Student: The binder covers a surface made of an exposed strand, neighbouring strands and loops, and the sides of two helices. The target is a DUF2203 family protein with this sequence: MKKQRKEPEAEAVVTLKMWTYDGVRKAVPYFRSLVQSLREGWLEMRQSQEQLKRLESRHGRADRDSLIAVEEAKRELTRAEAKLEEIIQEMLGLSAYCVDPRAGLTVVPFLRGKDLAWFVFDLFDENGIVGWRLYSDPIETRRPLAELEQAEPVTPAGA

The starting design is this 64-residue minibinder: MKDELTFSESELKKYAKENSKEIREYVKKYFGDDDDDEDSFQFRKFIEEIYVIQFAFEQYKKLQ

Co-folded model of the target and the binder:
Amino acid sequence: MKKQRKEPEAEAVVTLKMWTYDGVRKAVPYFRSLVQSLREGWLEMRQSQEQLKRLESRHGRADRDSLIAVEEAKRELTRAEAKLEEIIQEMLGLSAYCVDPRAGLTVVPFLRGKDLAWFVFDLFDENGIVGWRLYSDPIETRRPLAELEQAEPVTPAGA
Amino acid sequence: MKDELTFSESELKKYAKENSKEIREYVKKYFGDDDDDEDSFQFRKFIEEIYVIQFAFEQYKKLQ
């Protein structure tokens, strides 16, 4: 007679927290603020990168002022990168993933029956949540939300 | 109440390594031609995580 209980799993795991439709809708104002900060941080990082490239391309050897300017630009880039990293970590903690930082397109996971799916958030859309996709869809796919109203996912409590 | 999905970290890292070229192509698509490897590093976490999670879920579905 076999009666064995496995010990708790010992390997490291990654946990993906599932949203509900009602939960994500209630969180839209929070997502808008967070994704706007992400987009602004990304734009600031790119501006700092462009400034550093400009200073390095002017290329004044032995000029102390040019060397100081390059070092200041490097420090500003590092600061911008650290700020962006903090925002990224906050989003990952919510299981939210930005797929286009210029447009502010972000996805959050839910279960449609037994299948992993993603709600699509659009920073520039008044309603915020503009569609959904299955895990197996191309990453840019945006299915109509009306398809979810015809299926069952309406009742689970949100985050 | 939320549900959760749990994935092996070692399996996710394996899938990320196996798909690093495709992940890099997506990063280039959204960050443009000016990016070098260091610039795409910070945003890579989002794209990498989505890809490896989806691959891990595909393996999970095969076992059902």
């Amino acid at each position: 007679m076999k009666k064995q209980r496995k010990e708790p799993e010992a390997e490291a795991v990654v946990t993906l927290k599932m949203w509900t439709y009602d939960g994500v809708r209630k969180a839209v104002p929070y997502f808008r603020s967070l994704v706007q900060s992400l987009r602004e941080g990304w734009l600031e990082m790119r501006q700092s990168q462009e400034q550093l490239k400009r200073l390095e391309s002017r290329h004044g050897r032995a000029d102390r002022d040019s060397l100081i300017a390059v070092e200041e630009a490097k420090r500003e880039l590092t600061r911008a990168e650290a700020k962006l990293e903090e925002i990224i970590q906050e989003m990952l903690g919510l299981s939210a993933y930005c797929v286009d930082p210029r447009a502010g397109l972000t996805v959050v996971p839910f279960l449609r029956g037994k299948d992993l799916a993603w709600f699509v958030f659009d920073l520039f859309d008044e309603n915020g949540i503009v569609g959904w996709r299955l895990y197996s869809d191309p990453i840019e796919t945006r299915r109509p939300l009306a398809e979810l109203e015809q299926a069952e996912p309406v009742t689970p409590a949100g985050a | 109440m939320k549900d959760e999905l749990t994935f092996s970290e070692s399996e996710l890292k394996k899938y990320a390594k196996e798909n690093s070229k495709e992940i890099r192509e997506y990063v280039k698509k959204y960050f443009g031609d000016d990016d070098d490897d260091e610039d795409s590093f910070q945003f890579r976490k989002f794209i990498e995580e989505i890809y490896v999670i989806q691959f891990a879920f595909e393996q999970y579905k095969k076992l059902q």

Tutor: The binder pairs a short strand with the target's exposed one and sets two helices against the adjoining surface. Every structure and shift in binding here is predicted, not measured.

Student: True or false: with lysine 2 to isoleucine and phenylalanine 57 to proline, the binder binds less well than at the start.

Tutor: False; predicted binding is about the same, and the start remains the running best. Binder position 2 only grazes target Met18 either way. In the second helix, proline gives up Phe57's contacts with target Asp115, Leu116 and Tyr135. The binder shifts, and new contacts, including its Phe41 against target Trp42, may compensate.

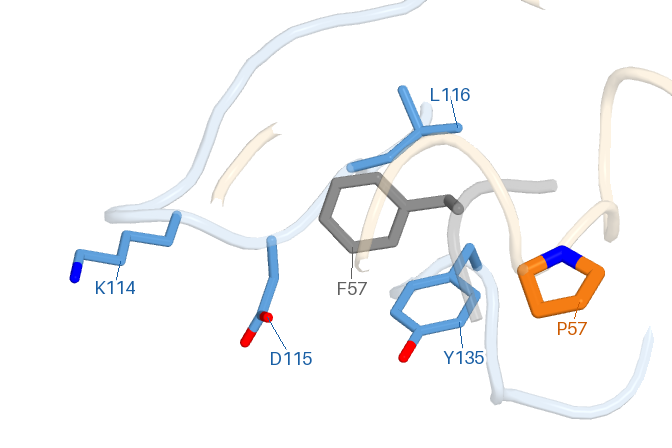
Phenylalanine 57 to proline near target Asp115, Leu116 and Tyr135, with the old side chain gray, the new one orange and target residues blue. These views use one predicted model apiece and draw its polar contacts as dashes; the text follows the consensus of the predictions, so the two can differ.

Student: Does changing phenylalanine 7 to leucine and glutamine 64 to methionine help or hurt?

Tutor: It hurts predicted binding. On the binder's strand, Leu7 keeps the backbone hydrogen bond to target Val14 but loses the ring's contact with target Leu16. That is the likelier cause, since binder position 64 makes no lasting contact either way.

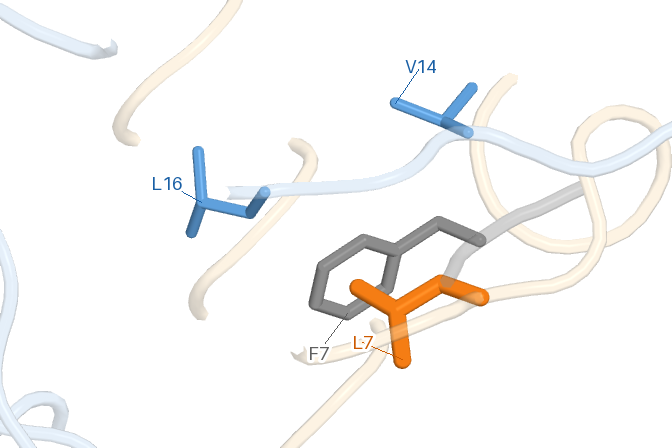
Phenylalanine 7 to leucine beside target Val14 and Leu16.

Student: What are glutamate 4 to arginine, leucine 5 to lysine and glutamate 9 to arginine likely to do to binding?

Tutor: Greatly diminish it, the prediction says. The original residues lie along the target from Ala12 to Met18. Three new positive side chains may upset that pairing, but the binder cannot be placed reliably, so its new contacts are unknown.

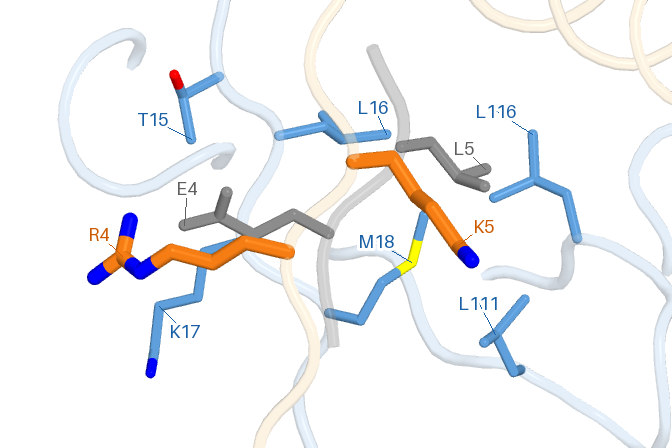
Leucine 5 to lysine and glutamate 4 to arginine near target Thr15, Leu16 and Met18.

Student: After changing glutamine 42 to isoleucine, how does the binder compare with the running best?

Tutor: It is predicted to bind better and becomes the running best. In the binder's second helix, Gln42 only brushes target Met45, Glu81, Leu84 and Ile88. Isoleucine settles against Leu84 and Ile88, suggesting that this greasy patch prefers hydrocarbon to a polar amide.

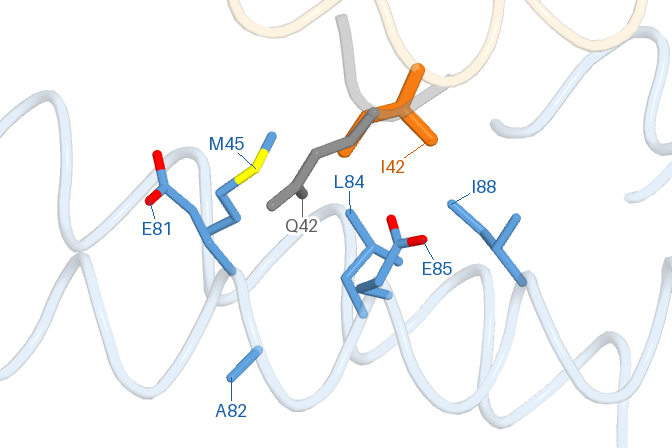
Glutamine 42 to isoleucine near target Met45, Leu84 and Ile88.

Student: Are leucine 5 to tryptophan and glutamate 49 to tyrosine likely to make the binder stickier?

Tutor: No, it is predicted to be less sticky. Trp5 adds side-chain contacts with target Leu16, Leu111 and Leu116, and Tyr49 adds target Leu92. But the binder moves, and its Gln54 loses hydrogen bonds to target Trp118 and Arg133. The added bulk may cost more than it gains.

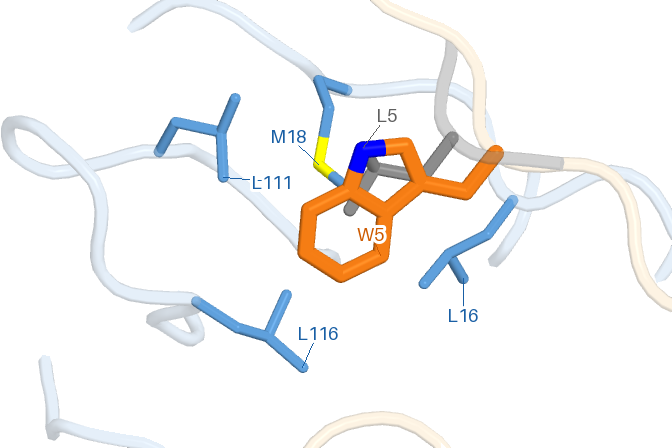
Leucine 5 to tryptophan among target Leu16, Met18, Leu111 and Leu116.

Student: True or false: glutamate 4 to tryptophan, leucine 5 to valine and lysine 61 to asparagine weaken binding.

Tutor: True, and the predicted loss is large. Trp4 extends from target Thr15 to Leu16 and Lys17, while Val5 still touches target Met18. Asn61 trades a salt bridge with target Asp115 for a hydrogen bond to the backbone of target Lys114. The lost charge pair may matter, but no change is isolated.

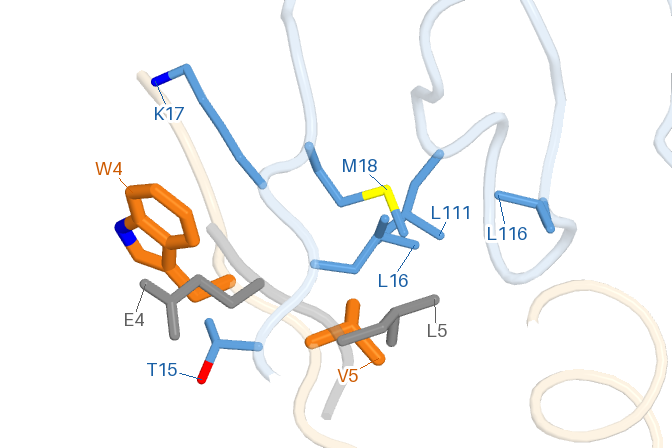
Leucine 5 to valine and glutamate 4 to tryptophan along target Thr15 to Met18.

Student: Do phenylalanine 31 to methionine and valine 52 to alanine help or hurt?

Tutor: They help predicted binding, and both join the running best. At the end of the binder's first helix, Phe31 skims target Val99, whereas Met31 rests on target Pro101. Flexible methionine may let the helix settle, as binder Tyr26 and Tyr30 gain hydrogen bonds to target Val99 and Glu140. Binder position 52 makes no lasting contact but could contribute indirectly.

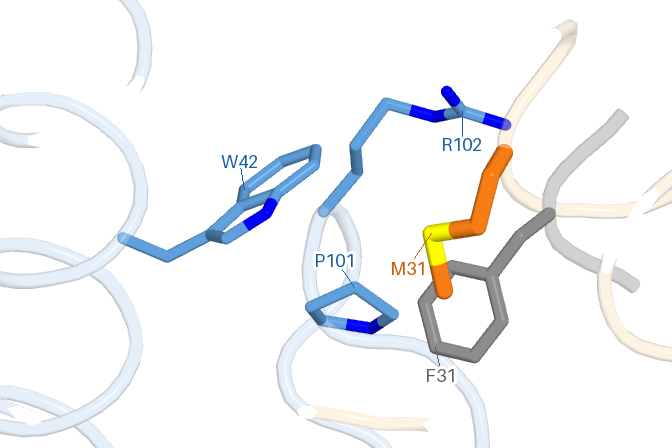
Phenylalanine 31 to methionine near target Trp42, Pro101 and Arg102, with the old binder laid onto the new pose.

Student: What are phenylalanine 43 to tyrosine and isoleucine 53 to valine likely to do?

Tutor: Diminish predicted binding. Tyr43 hydrogen-bonds to target Asp100 but leaves target Leu38, Trp42 and Cys98, and the shorter Val53 hardly reaches target Leu16. Both thin the second helix's hydrophobic contact, which one hydrogen bond apparently cannot repay.

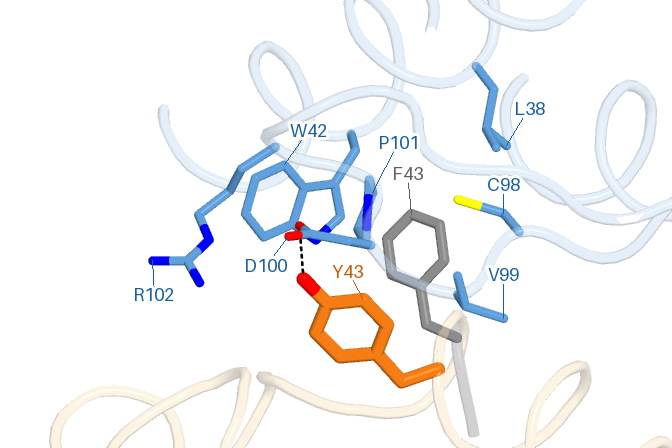
Phenylalanine 43 to tyrosine near target Leu38, Trp42, Asp100 and Pro101.

Student: Following phenylalanine 7 to methionine, phenylalanine 43 to leucine and lysine 45 to leucine, how does the design compare?

Tutor: Its predicted binding is far worse than the running best's. Met7 keeps Phe7's contacts, but Leu43 touches only target Val99, leaving the patch around target Trp42, and Leu45 cannot form lysine's salt bridge with target Glu85. Either loss could contribute.

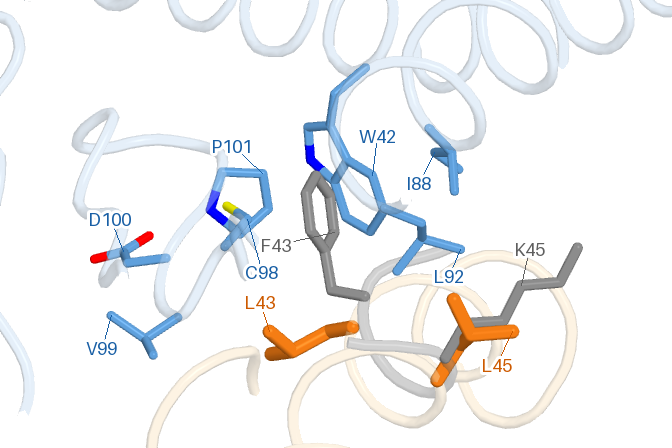
Phenylalanine 43 to leucine and lysine 45 to leucine near target Trp42, Ile88 and Val99.

Student: Should leucine 5 to glutamate, lysine 45 to alanine and phenylalanine 46 to tryptophan make it stickier?

Tutor: No, far less sticky, by prediction. Glu5 puts a charge against target Met18, Ala45 drops the bridge to target Glu85, and Trp46 gains target Leu38 but loses Leu92. Their shares cannot be separated.

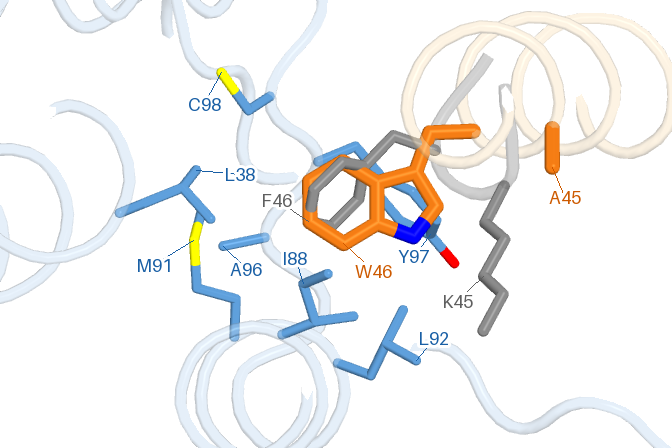
Phenylalanine 46 to tryptophan and lysine 45 to alanine near target Ile88, Met91, Leu92 and Tyr97.

Student: True or false: with leucine 12 to tyrosine, it no longer binds as well as the running best.

Tutor: True; it is predicted to bind far less well. Both side chains, in the binder's first helix, touch target Val14, and its Ile50 and Ile53 even gain partners. The contacts do not explain the drop.

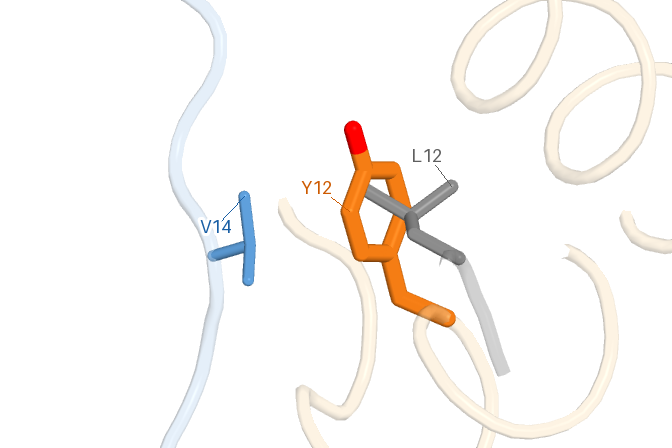
Leucine 12 to tyrosine beside target Val14.

Student: Does glutamate 9 to lysine help or hurt?

Tutor: Neither, in the prediction, so the running best stands. Lys9 keeps the backbone hydrogen bond to target Ala12 and adds contact with target Val13 and Val14. A backbone bond needs no particular charge, which may explain the tolerance.

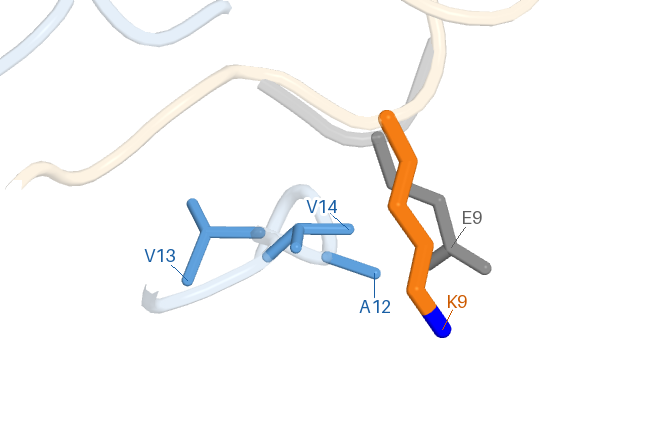
Glutamate 9 to lysine beside target Ala12, Val13 and Val14.

Student: What should phenylalanine 7 to isoleucine and glutamate 49 to alanine do to binding?

Tutor: They are expected to diminish it greatly. Like leucine there, Ile7 keeps the backbone pairing but misses target Leu16. Ala49 still touches target Tyr97, though with less side chain to offer. Both may contribute.

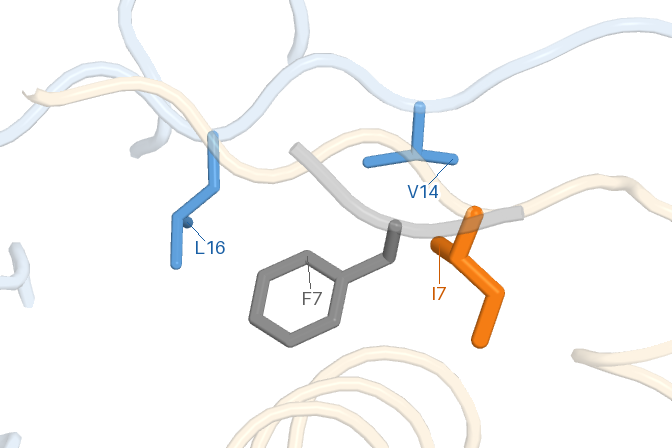
Phenylalanine 7 to isoleucine beside target Val14 and Leu16.

Student: Following threonine 6 to isoleucine, glutamate 9 to lysine and isoleucine 42 to phenylalanine, how does it compare?

Tutor: It is predicted to bind better, and all three enter the running best. Binder position 6 switches from target Thr15 to Val13, which Lys9 also reaches. Phe42 keeps target Leu84 and Ile88 and exchanges Met45 for Leu38 and Trp42, plausibly filling the space between the target's helices. Lys9 alone makes little difference, which points toward the other two changes without singling one out.

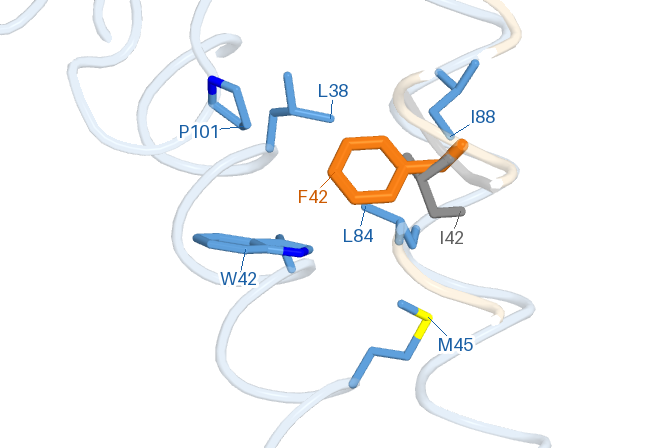
Isoleucine 42 to phenylalanine among target Leu38, Trp42, Leu84 and Ile88.

Student: Is tyrosine 26 to glutamine likely to make the binder stickier?

Tutor: No, it is modelled as less sticky. From the binder's first helix, Tyr26 hydrogen-bonds to the backbone of target Val99 and leans on target Ile139 and Glu140. Glutamine merely grazes Ile139, probably lacking the reach and flat surface for both jobs.

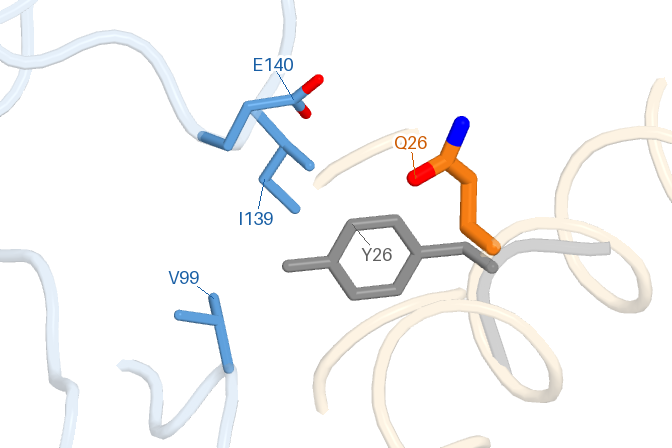
Tyrosine 26 to glutamine near target Val99, Ile139 and Glu140.

Student: True or false: isoleucine 50 to tyrosine weakens binding.

Tutor: True, by prediction. Tyr50 keeps target Tyr97 and Trp118, adds Val107 and Ile139, and hydrogen-bonds to target Arg133. However, binder Gln54 loses its own bond to that arginine, so the larger ring may displace a useful interaction.

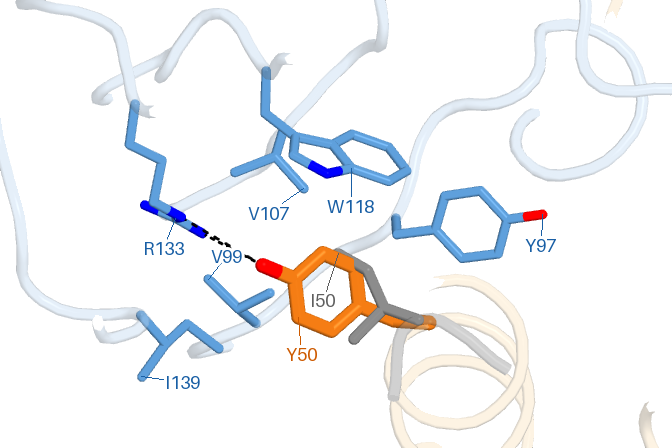
Isoleucine 50 to tyrosine near target Tyr97, Trp118 and Arg133.

Student: Do aspartate 3 to asparagine and tyrosine 26 to glutamine help or hurt?

Tutor: They hurt predicted binding. In the binder's opening loop, Asn3 holds target Met18 as aspartate does. Gln26 again loses target Val99 and Glu140 and, being unfavorable alone, is the probable cause.

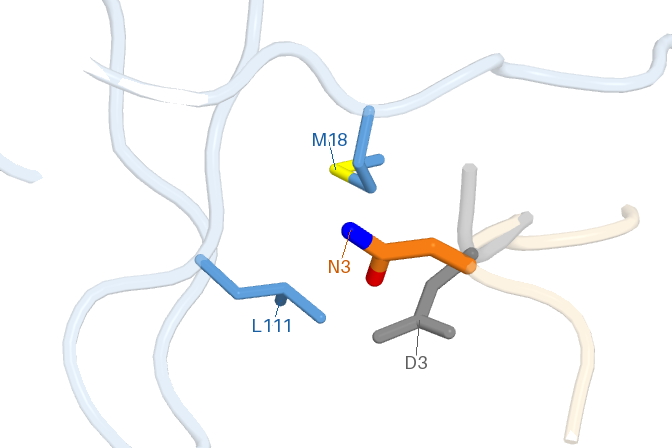
Aspartate 3 to asparagine near target Met18 and Leu111.

Student: What is aspartate 39 to phenylalanine likely to do?

Tutor: Little to predicted binding, so the running best stays. In the binder's second helix, Asp39 hydrogen-bonds to target Trp42 and forms a salt bridge with target Arg46. Phenylalanine instead lies against target Leu38, Trp42, Met45, Leu84 and Pro101, apparently an even trade of polar bonds for hydrophobic contact.

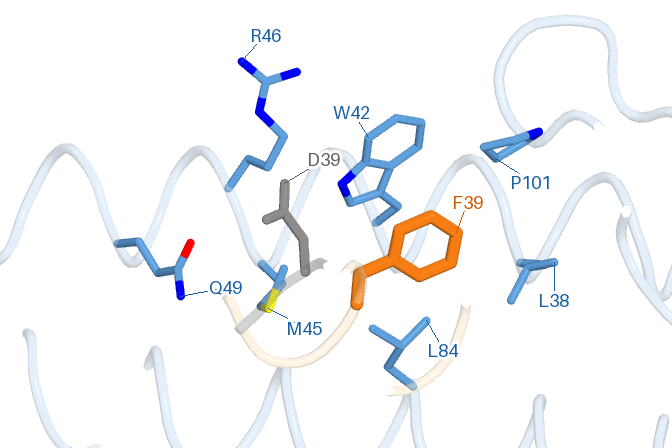
Aspartate 39 to phenylalanine near target Trp42, Met45 and Arg46.

Student: Following leucine 5 to arginine, lysine 9 to valine and glutamate 38 to lysine, how does it compare?

Tutor: It is predicted to bind far worse. Lys38 removes a negative charge near target Glu81 and meets target Gln49, but Val9 loses target Val14, and Arg5 sets a charge against target Met18. That hydrophobic neighbour may suit arginine poorly.

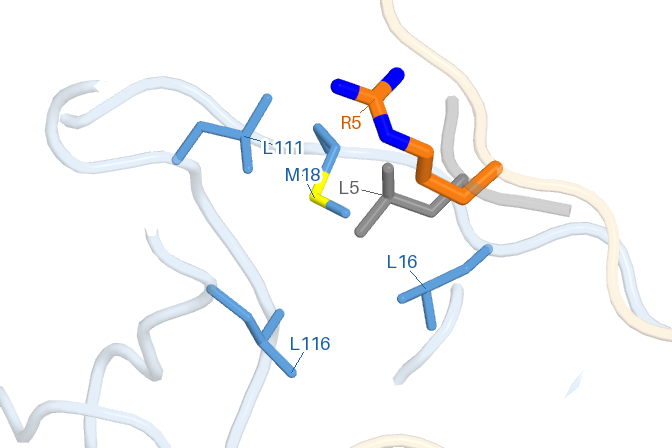
Leucine 5 to arginine among target Leu16, Met18, Leu111 and Leu116.

Student: Which design is best overall?

Tutor: The one carrying Ile6, Lys9, Met31, Phe42 and Ala52. It is predicted to bind far better than the start, with a confidently modelled interface: MKDELIFSKSELKKYAKENSKEIREYVKKYMGDDDDDEDSFFFRKFIEEIYAIQFAFEQYKKLQ

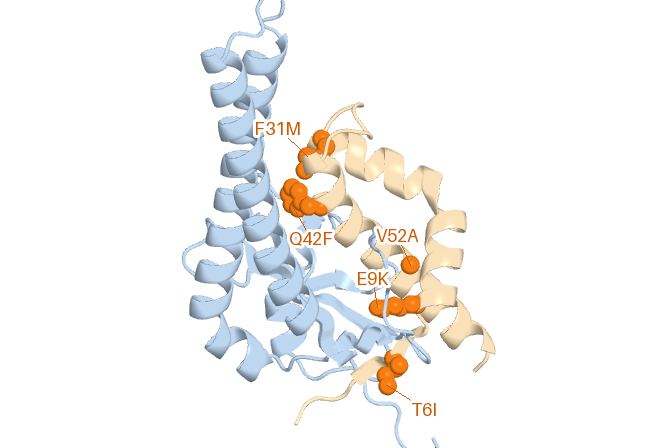
The whole final complex, with the target pale blue, the binder pale orange and side chains that differ from the start as orange spheres.

Student: So what does this target want from a binder?

Tutor: The predictions favor backbone pairing along target Ala12 to Met18, supported by binder Leu5, Phe7 and Leu12. Every design replacing one of those fares worse, though only position 12 is changed alone.

On the binder's second helix, they favor a hydrophobic residue at 42 against target Leu84 and Ile88, phenylalanines at 43 and 46, and isoleucines at 50 and 53. Around that core, the best design keeps binder Tyr26 bonded to target Val99, binder Gln54 bonded to target Trp118 and Arg133, and binder Lys45 and Lys61 paired with target Glu85 and Asp115. Binder positions 9, 39 and 57 show some latitude.

The predictions argue against tyrosine at binder positions 12 or 50, glutamine at 26 and, less directly, a charge at 5 or added bulk that costs Gln54 its hydrogen bonds.